Side-chain substitutions in a minibinder for a bacterial fructose phosphotransferase

A methionine on a helix, flanked by a histidine and a glutamate, marked the binding site on the target, a bacterial protein-N(pi)-phosphohistidine--D-fructose phosphotransferase (possibly a single domain of it). All structures and outcomes described here were computed, and none was measured in the laboratory.

Target sequence: MYIVCVAACPTGVAHTFMAAEALEITGKSRGHEIKVETQGSMGAENEITADDLARADGVIIAADVAINNKERFDGMLKLECSVADPIKFGEAVFEAIEQEINHG

Starting minibinder, 70 residues: SSEEERIVARLTPQIDAVLDELVRKIGETPSVKRFKKIFSAILAAGGPEERENLEYLLILLKNFLKMVNQ

Structure prediction before any mutation:
């Protein structure tokens, strides 16, 4: 499956990068194609595009704050969790969105 | 606090050990290099979040090592 992600923590750069690594590692180990956008004080990196959204099967928002441009995900299958959840509970995060995709 | 300092001192060698094992198993891959940079950045910044950041990093590294061992 193609799963796109946003990781955001306004002051904790380490949390954002660790969550992004966790999402890539865990998602790819489960056989998914993964793209992770990070949002921080200097703006976004690796931004999710309209082309990405057109083919994505689901969205994971791993954030402790409101993310920028969240409206682009309106109408999409999304899982929202804390920035720490992919780090601590990565398998459970992917199990939850996989269940939604497969039953939706 | 001195308790937080003790916890940090205990976490640092555990993180080093997991990083050393990752290097031994898969080498200095881009992911291993990024983890080392994150580790250095947490230690350099210090501050009130240092303990929590090191705890999360250790969890992430142990999970990554588990996947490498499969």
């Amino acid at each position: 499956m193609y799963i796109v992600c946003v990781a955001a923590c306004p002051t904790g750069v380490a949390h954002t990068f660790m969550a992004a690594e966790a999402l890539e590692i865990t998602g790819k180990s489960r056989g998914h194609e993964i793209k992770v956008e990070t949002q921080g004080s200097m703006g976004a990196e690796n931004e999710i595009t309209a082309d990405d959204l057109a083919r994505a099967d689901g969205v994971i928002i791993a954030a402790d704050v409101a993310i920028n441009n969240k409206e682009r995900f309106d109408g999409m299958l999304k899982l929202e969790c804390s920035v720490a959840d992919p780090i601590k509970f990565g398998e459970a995060v992917f199990e939850a969105i996989e269940q939604e995709i497969n039953h939706g | 606090s001195s308790e937080e300092e003790r916890i940090v001192a205990r976490l640092t060698p555990q993180i080093d050990a997991v990083l050393d094992e990752l290097v031994r198993k898969i080498g200095e891959t881009p992911s291993v290099k990024r983890f080392k940079k994150i580790f250095s950045a947490i230690l350099a910044a210090g501050g009130p979040e240092e303990r929590e950041n090191l705890e999360y990093l250790l969890i992430l590294l142990k999970n990554f090592l588990k996947m490498v061992n499969q």

That methionine, Met18, lay against binder residues Ile38 from helix 2 and Tyr56, Leu57 and Leu60 from helix 3. Each round made one substitution in the working design, meaning the best design up to that point, and compared the variant with it.

1. R34L, in binder helix 2, was likely a wash. Arg34 had rested against the target's Glu21 and formed a salt bridge with it. Leucine kept the packing without the charge, while binder Phe35 lost touch with target Ile25. The salt bridge apparently added little, as is common for ion pairs that compete with water. Arg34 stayed.

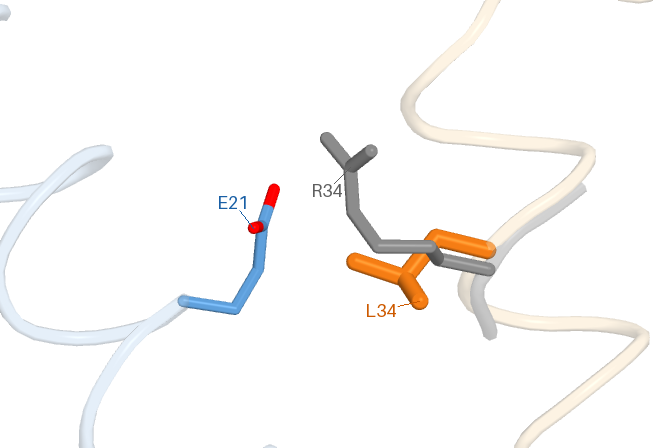
R34L beside target Glu21, with the old side chain in gray, the new one in orange and target residues in blue. These views use one predicted model apiece and draw its polar contacts as dashes; the discussion ignores those that don't recur across predictions.

2. Y56L, in binder helix 3, sent predicted affinity sharply up. Tyrosine had lain across the target's His15, Met18, Ala84 and Lys88. Leucine kept Met18 and Lys88, gave up the other two and reached target Ile87. A compact aliphatic group may have fitted between the methionine and isoleucine more comfortably than a long, rigid ring. Leu56 entered the working design.

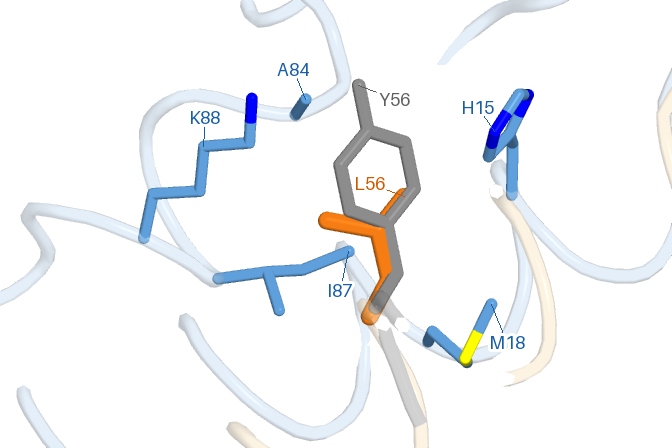
Y56L among target His15, Met18, Ala84, Ile87 and Lys88.

3. The takeaway for L57N, in helix 3, was that predicted binding deteriorated severely. Leu57 had pressed against target Met18, whereas the variant could not be placed reliably on the target. A polar amide is costly to bury against methionine, and asparagine also favors helices less than leucine does, so either effect could have contributed. Leu57 was kept.

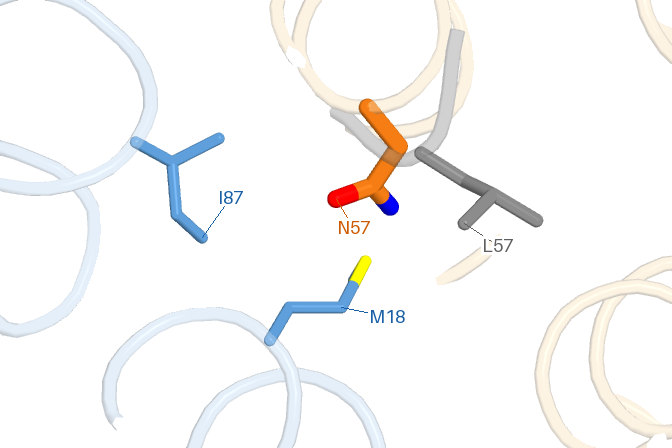
L57N, with the variant laid onto the earlier design's pose, near target Met18 and Ile87.

4. L56R left the binder's modelled hold on the target far looser. Leucine had occupied the patch formed by target Met18, Ile87 and Lys88, and with arginine no dependable arrangement of the complex emerged. A long, positively charged side chain probably suited neither the nonpolar surface nor the neighboring lysine. The substitution was dropped.

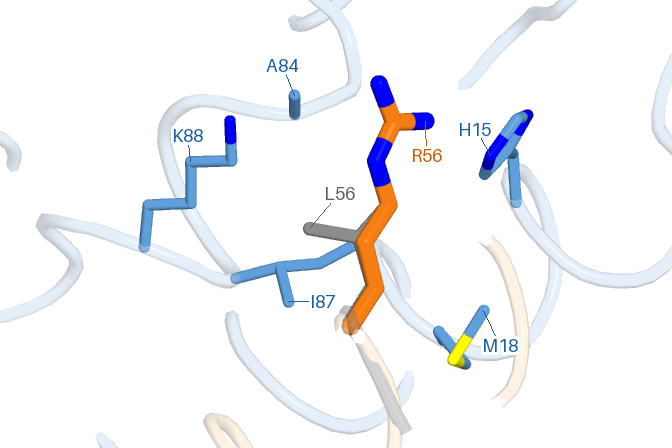
L56R with target His15, Met18, Ala84, Ile87 and Lys88.

5. Versus the working design, the L60D variant was predicted to be much the weaker binder. From helix 3, Leu60 had covered target Met18 and Ala22, but the position of the aspartate variant was too uncertain to assign contacts. The likely penalty came from replacing a hydrophobic contact with a short carboxylate that would have to shed its water. Leu60 remained.

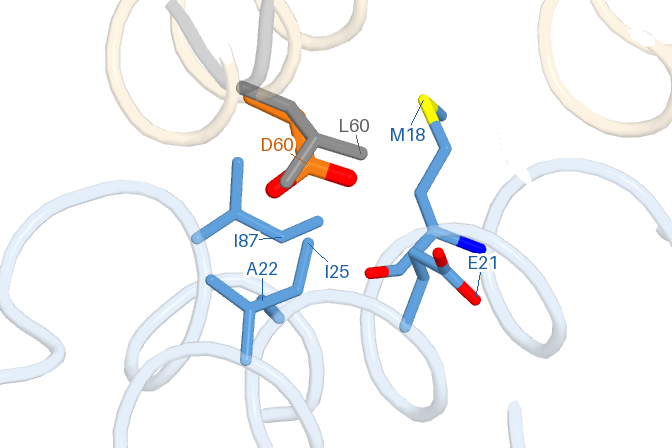
L60D with target Met18, Glu21, Ala22, Ile25 and Ile87.

6. I42Y, in helix 2, underperformed the working design in the predictions. Isoleucine had touched target Ala14, and tyrosine reached Met18 as well. Binder Arg34 and Ile38 gained contacts with target Phe17 and Ala14, respectively, but Arg34 lost its salt bridge to target Glu21, and binder Leu56 and Ile59 parted from target Met18 and Lys88. The larger ring may have won its own contact by displacing others. Ile42 was retained.

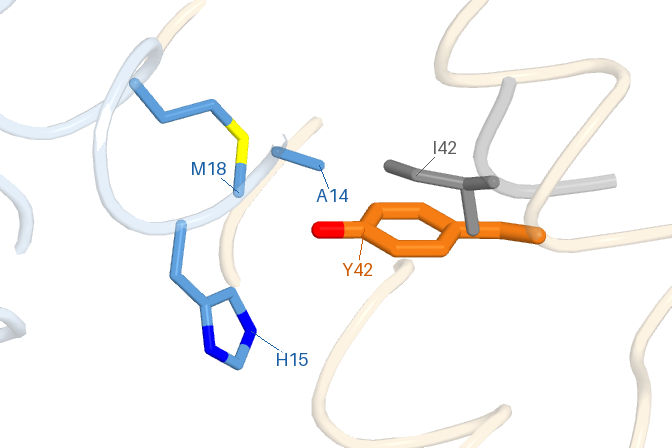
I42Y next to target Ala14, His15 and Met18.

7. I42S likely made no real difference. Serine gave up the contact with target Ala14 and found no lasting replacement. Binder Ile38 took up Ala14, Arg34 met target Phe17, and Ile59 left target Lys88. Taken with the previous round, this suggested that position 42 tolerated a loss of bulk better than a gain. The working design kept isoleucine.

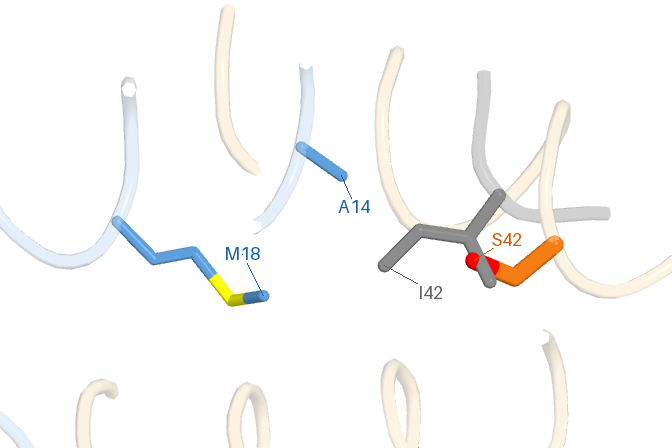
I42S next to target Ala14 and Met18.

8. E52L, in helix 3, brought predicted affinity down. Glutamate and leucine each only grazed target His15, and binder Ile38 gained a contact with target Phe17, so the contacts did not explain the decline. Glu52 stayed.

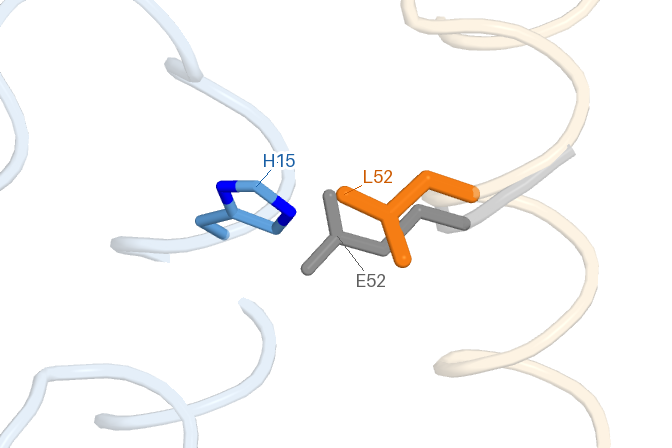
E52L near target His15.

9. For N53F, also in helix 3, the result was a steep deterioration in computed binding. Asn53 had formed a hydrogen bond with target His15. Phenylalanine merely leaned on that histidine, and binder Ile59 lost its contact with target Lys88. A bulky ring with no donor or acceptor seemed a poor exchange for a small polar partner, and Asn53 was kept.

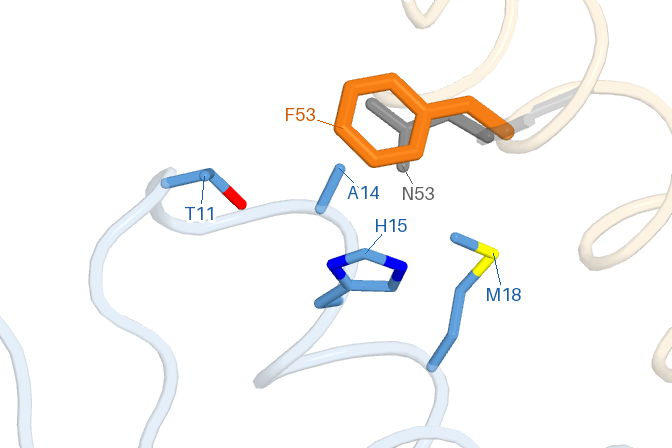
N53F among target Thr11, Ala14, His15 and Met18.

10. M67I, near the end of helix 3, tightened the binder's predicted hold. Methionine had lain against target Ile25 and Ser29 in the working design. Isoleucine touched only Ser29, while binder Ile38 gained target Phe17. The shorter reach did not itself explain the benefit, although a less flexible side chain may give up less freedom on binding. Ile67 was carried forward alongside Leu56.

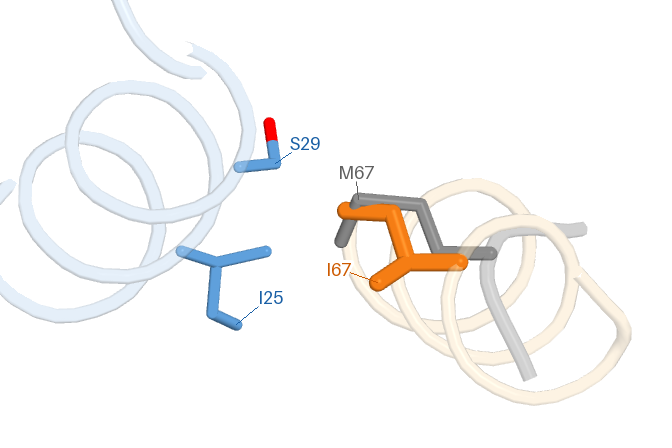
M67I beside target Ile25 and Ser29.

11. Compared with the working design, the L56D variant was expected to bind about equally well. Leucine had made nonpolar contacts with target Met18, Ile87 and Lys88. Aspartate lay against target His15 and Met18, hydrogen-bonded to the histidine and formed a salt bridge with Lys88, while binder Ile59 lost target Ile87. The polar bonds plausibly repaid the lost packing, and the contrast with arginine suggested that the size and sign of a charged group mattered here. Leu56 remained.

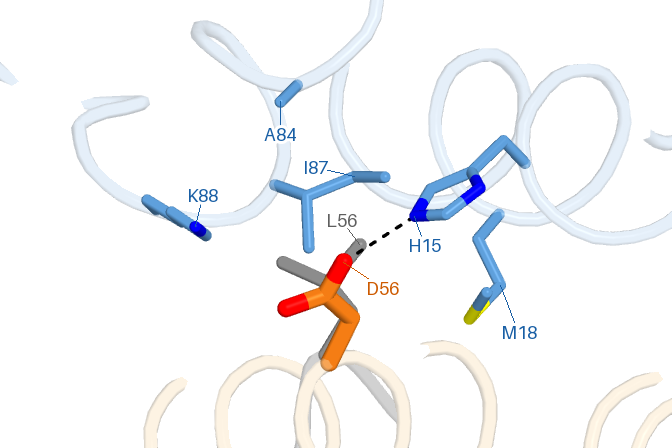
L56D among target His15, Met18, Ala84, Ile87 and Lys88.

12. L56Y, a return to the starting residue, ranked below the working design in predicted binding. Tyrosine kept leucine's contacts with target Met18, Ile87 and Lys88 and added His15 and Ala84, but binder Ile59 came away from target Ile87. As in round 2, the ring may have been too large for a close fit, despite touching more of the target. Leucine was again retained.

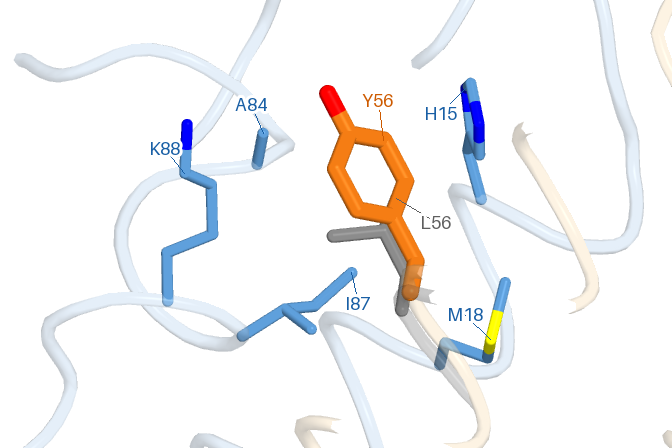
L56Y among target His15, Met18, Ala84, Ile87 and Lys88.

13. E52K was likely a setback. Lysine, like glutamate, only brushed target His15, and binder Glu49 lost a hydrogen bond to Thr11 in a target loop. Since neutral and positive replacements both fared worse, the negative charge at position 52 may have helped indirectly, through longer-range attraction or by positioning its neighbors. Glu52 was kept.

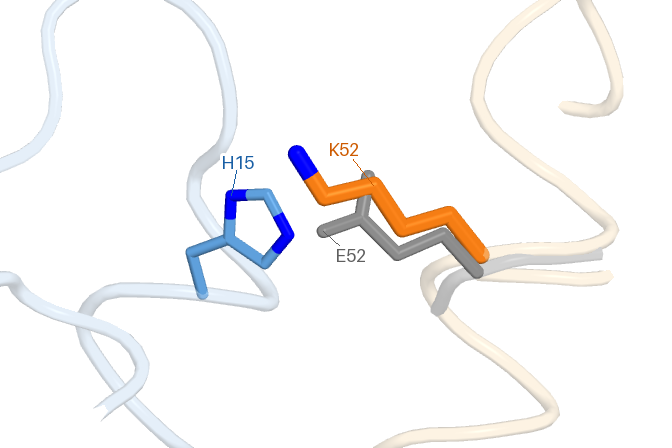
E52K near target His15.

14. F35L, in helix 2, raised predicted affinity greatly. Phenylalanine had spanned target Glu21 and Ile25, whereas leucine touched Glu21 alone. Binder Ser31 gained a hydrogen bond to Glu21 and Arg34 a salt bridge to target Glu24, although binder Glu49 lost its bond to target Thr11. Removing the ring perhaps let helix 2 settle against the two glutamates. Leu35 joined the working design.

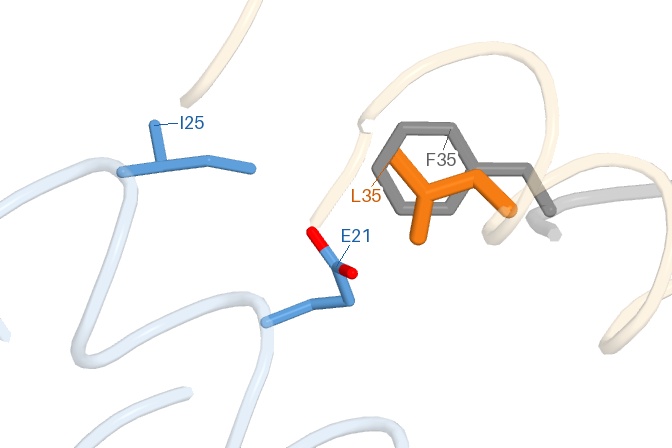
F35L beside target Glu21 and Ile25.

15. With E49K, in helix 3, predicted binding held steady. Glutamate had by then only skimmed the target's loop residues Thr11 and Gly12, and lysine formed a hydrogen bond with Thr11. That bond, at the rim of the site, was probably worth little more than the bonds to water it replaced. Glu49 stayed.

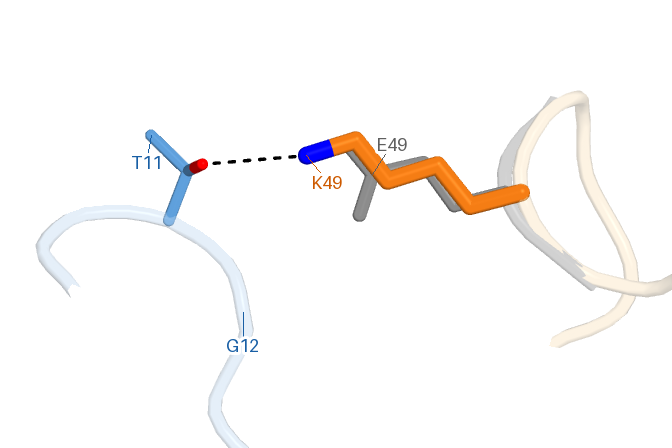
E49K near target Thr11 and Gly12.

16. L35E loosened the binder's modelled grip. Like leucine, glutamate lay against target Glu21, but it brought two negative charges close together. Binder Arg34 lost its salt bridge to target Glu24, while Leu60 gained a contact with target Glu21. Repulsion was the most plausible cause, and Leu35 was retained.

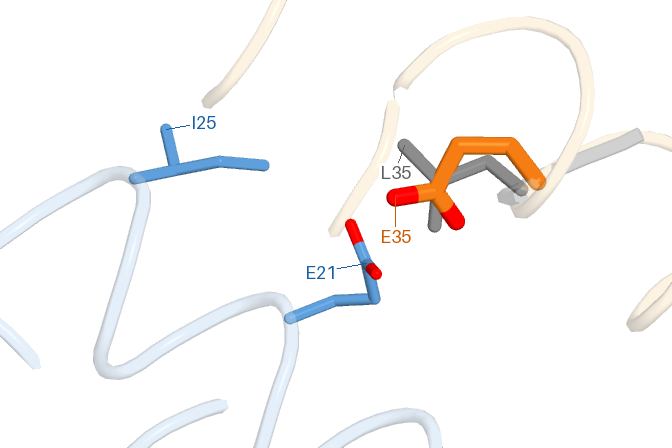
L35E beside target Glu21 and Ile25.

The best design of the series carried F35L, Y56L and M67I. It ranked far above the start in predicted binding, and its interface was modelled with confidence.

Final sequence: SSEEERIVARLTPQIDAVLDELVRKIGETPSVKRLKKIFSAILAAGGPEERENLELLLILLKNFLKIVNQ

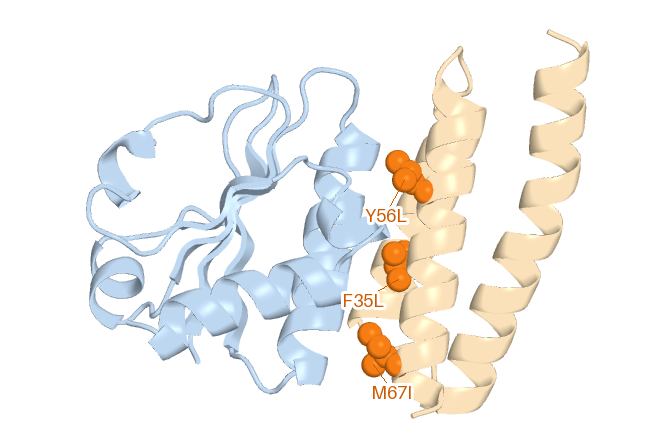
The whole final complex, with the target in pale blue, the binder in pale orange and the side chains changed by F35L, Y56L and M67I as orange spheres.

Overall, the predictions favored a binder that surrounded target Met18 with aliphatic side chains. Leu57 and Leu60 appeared to carry this core, and Leu56 extended it toward target Ile87 and Lys88, although aspartate served about as well at position 56. Binder Ile38, Ile59, Asn63 and Phe64 also met the target in the final model but were never varied. Around the core, the predictions preferred a small hydrogen-bonding partner for target His15 at position 53, leucine at 35 opposite target Glu21, glutamate at 52 and isoleucine at 67. Positions 34 and 49 tolerated the substitutions tried. The changes to avoid, on the same computed evidence, were aromatic rings at 35, 42, 53 and 56, polar groups at 57 and 60, and like charges placed against the target's Glu21 or Lys88.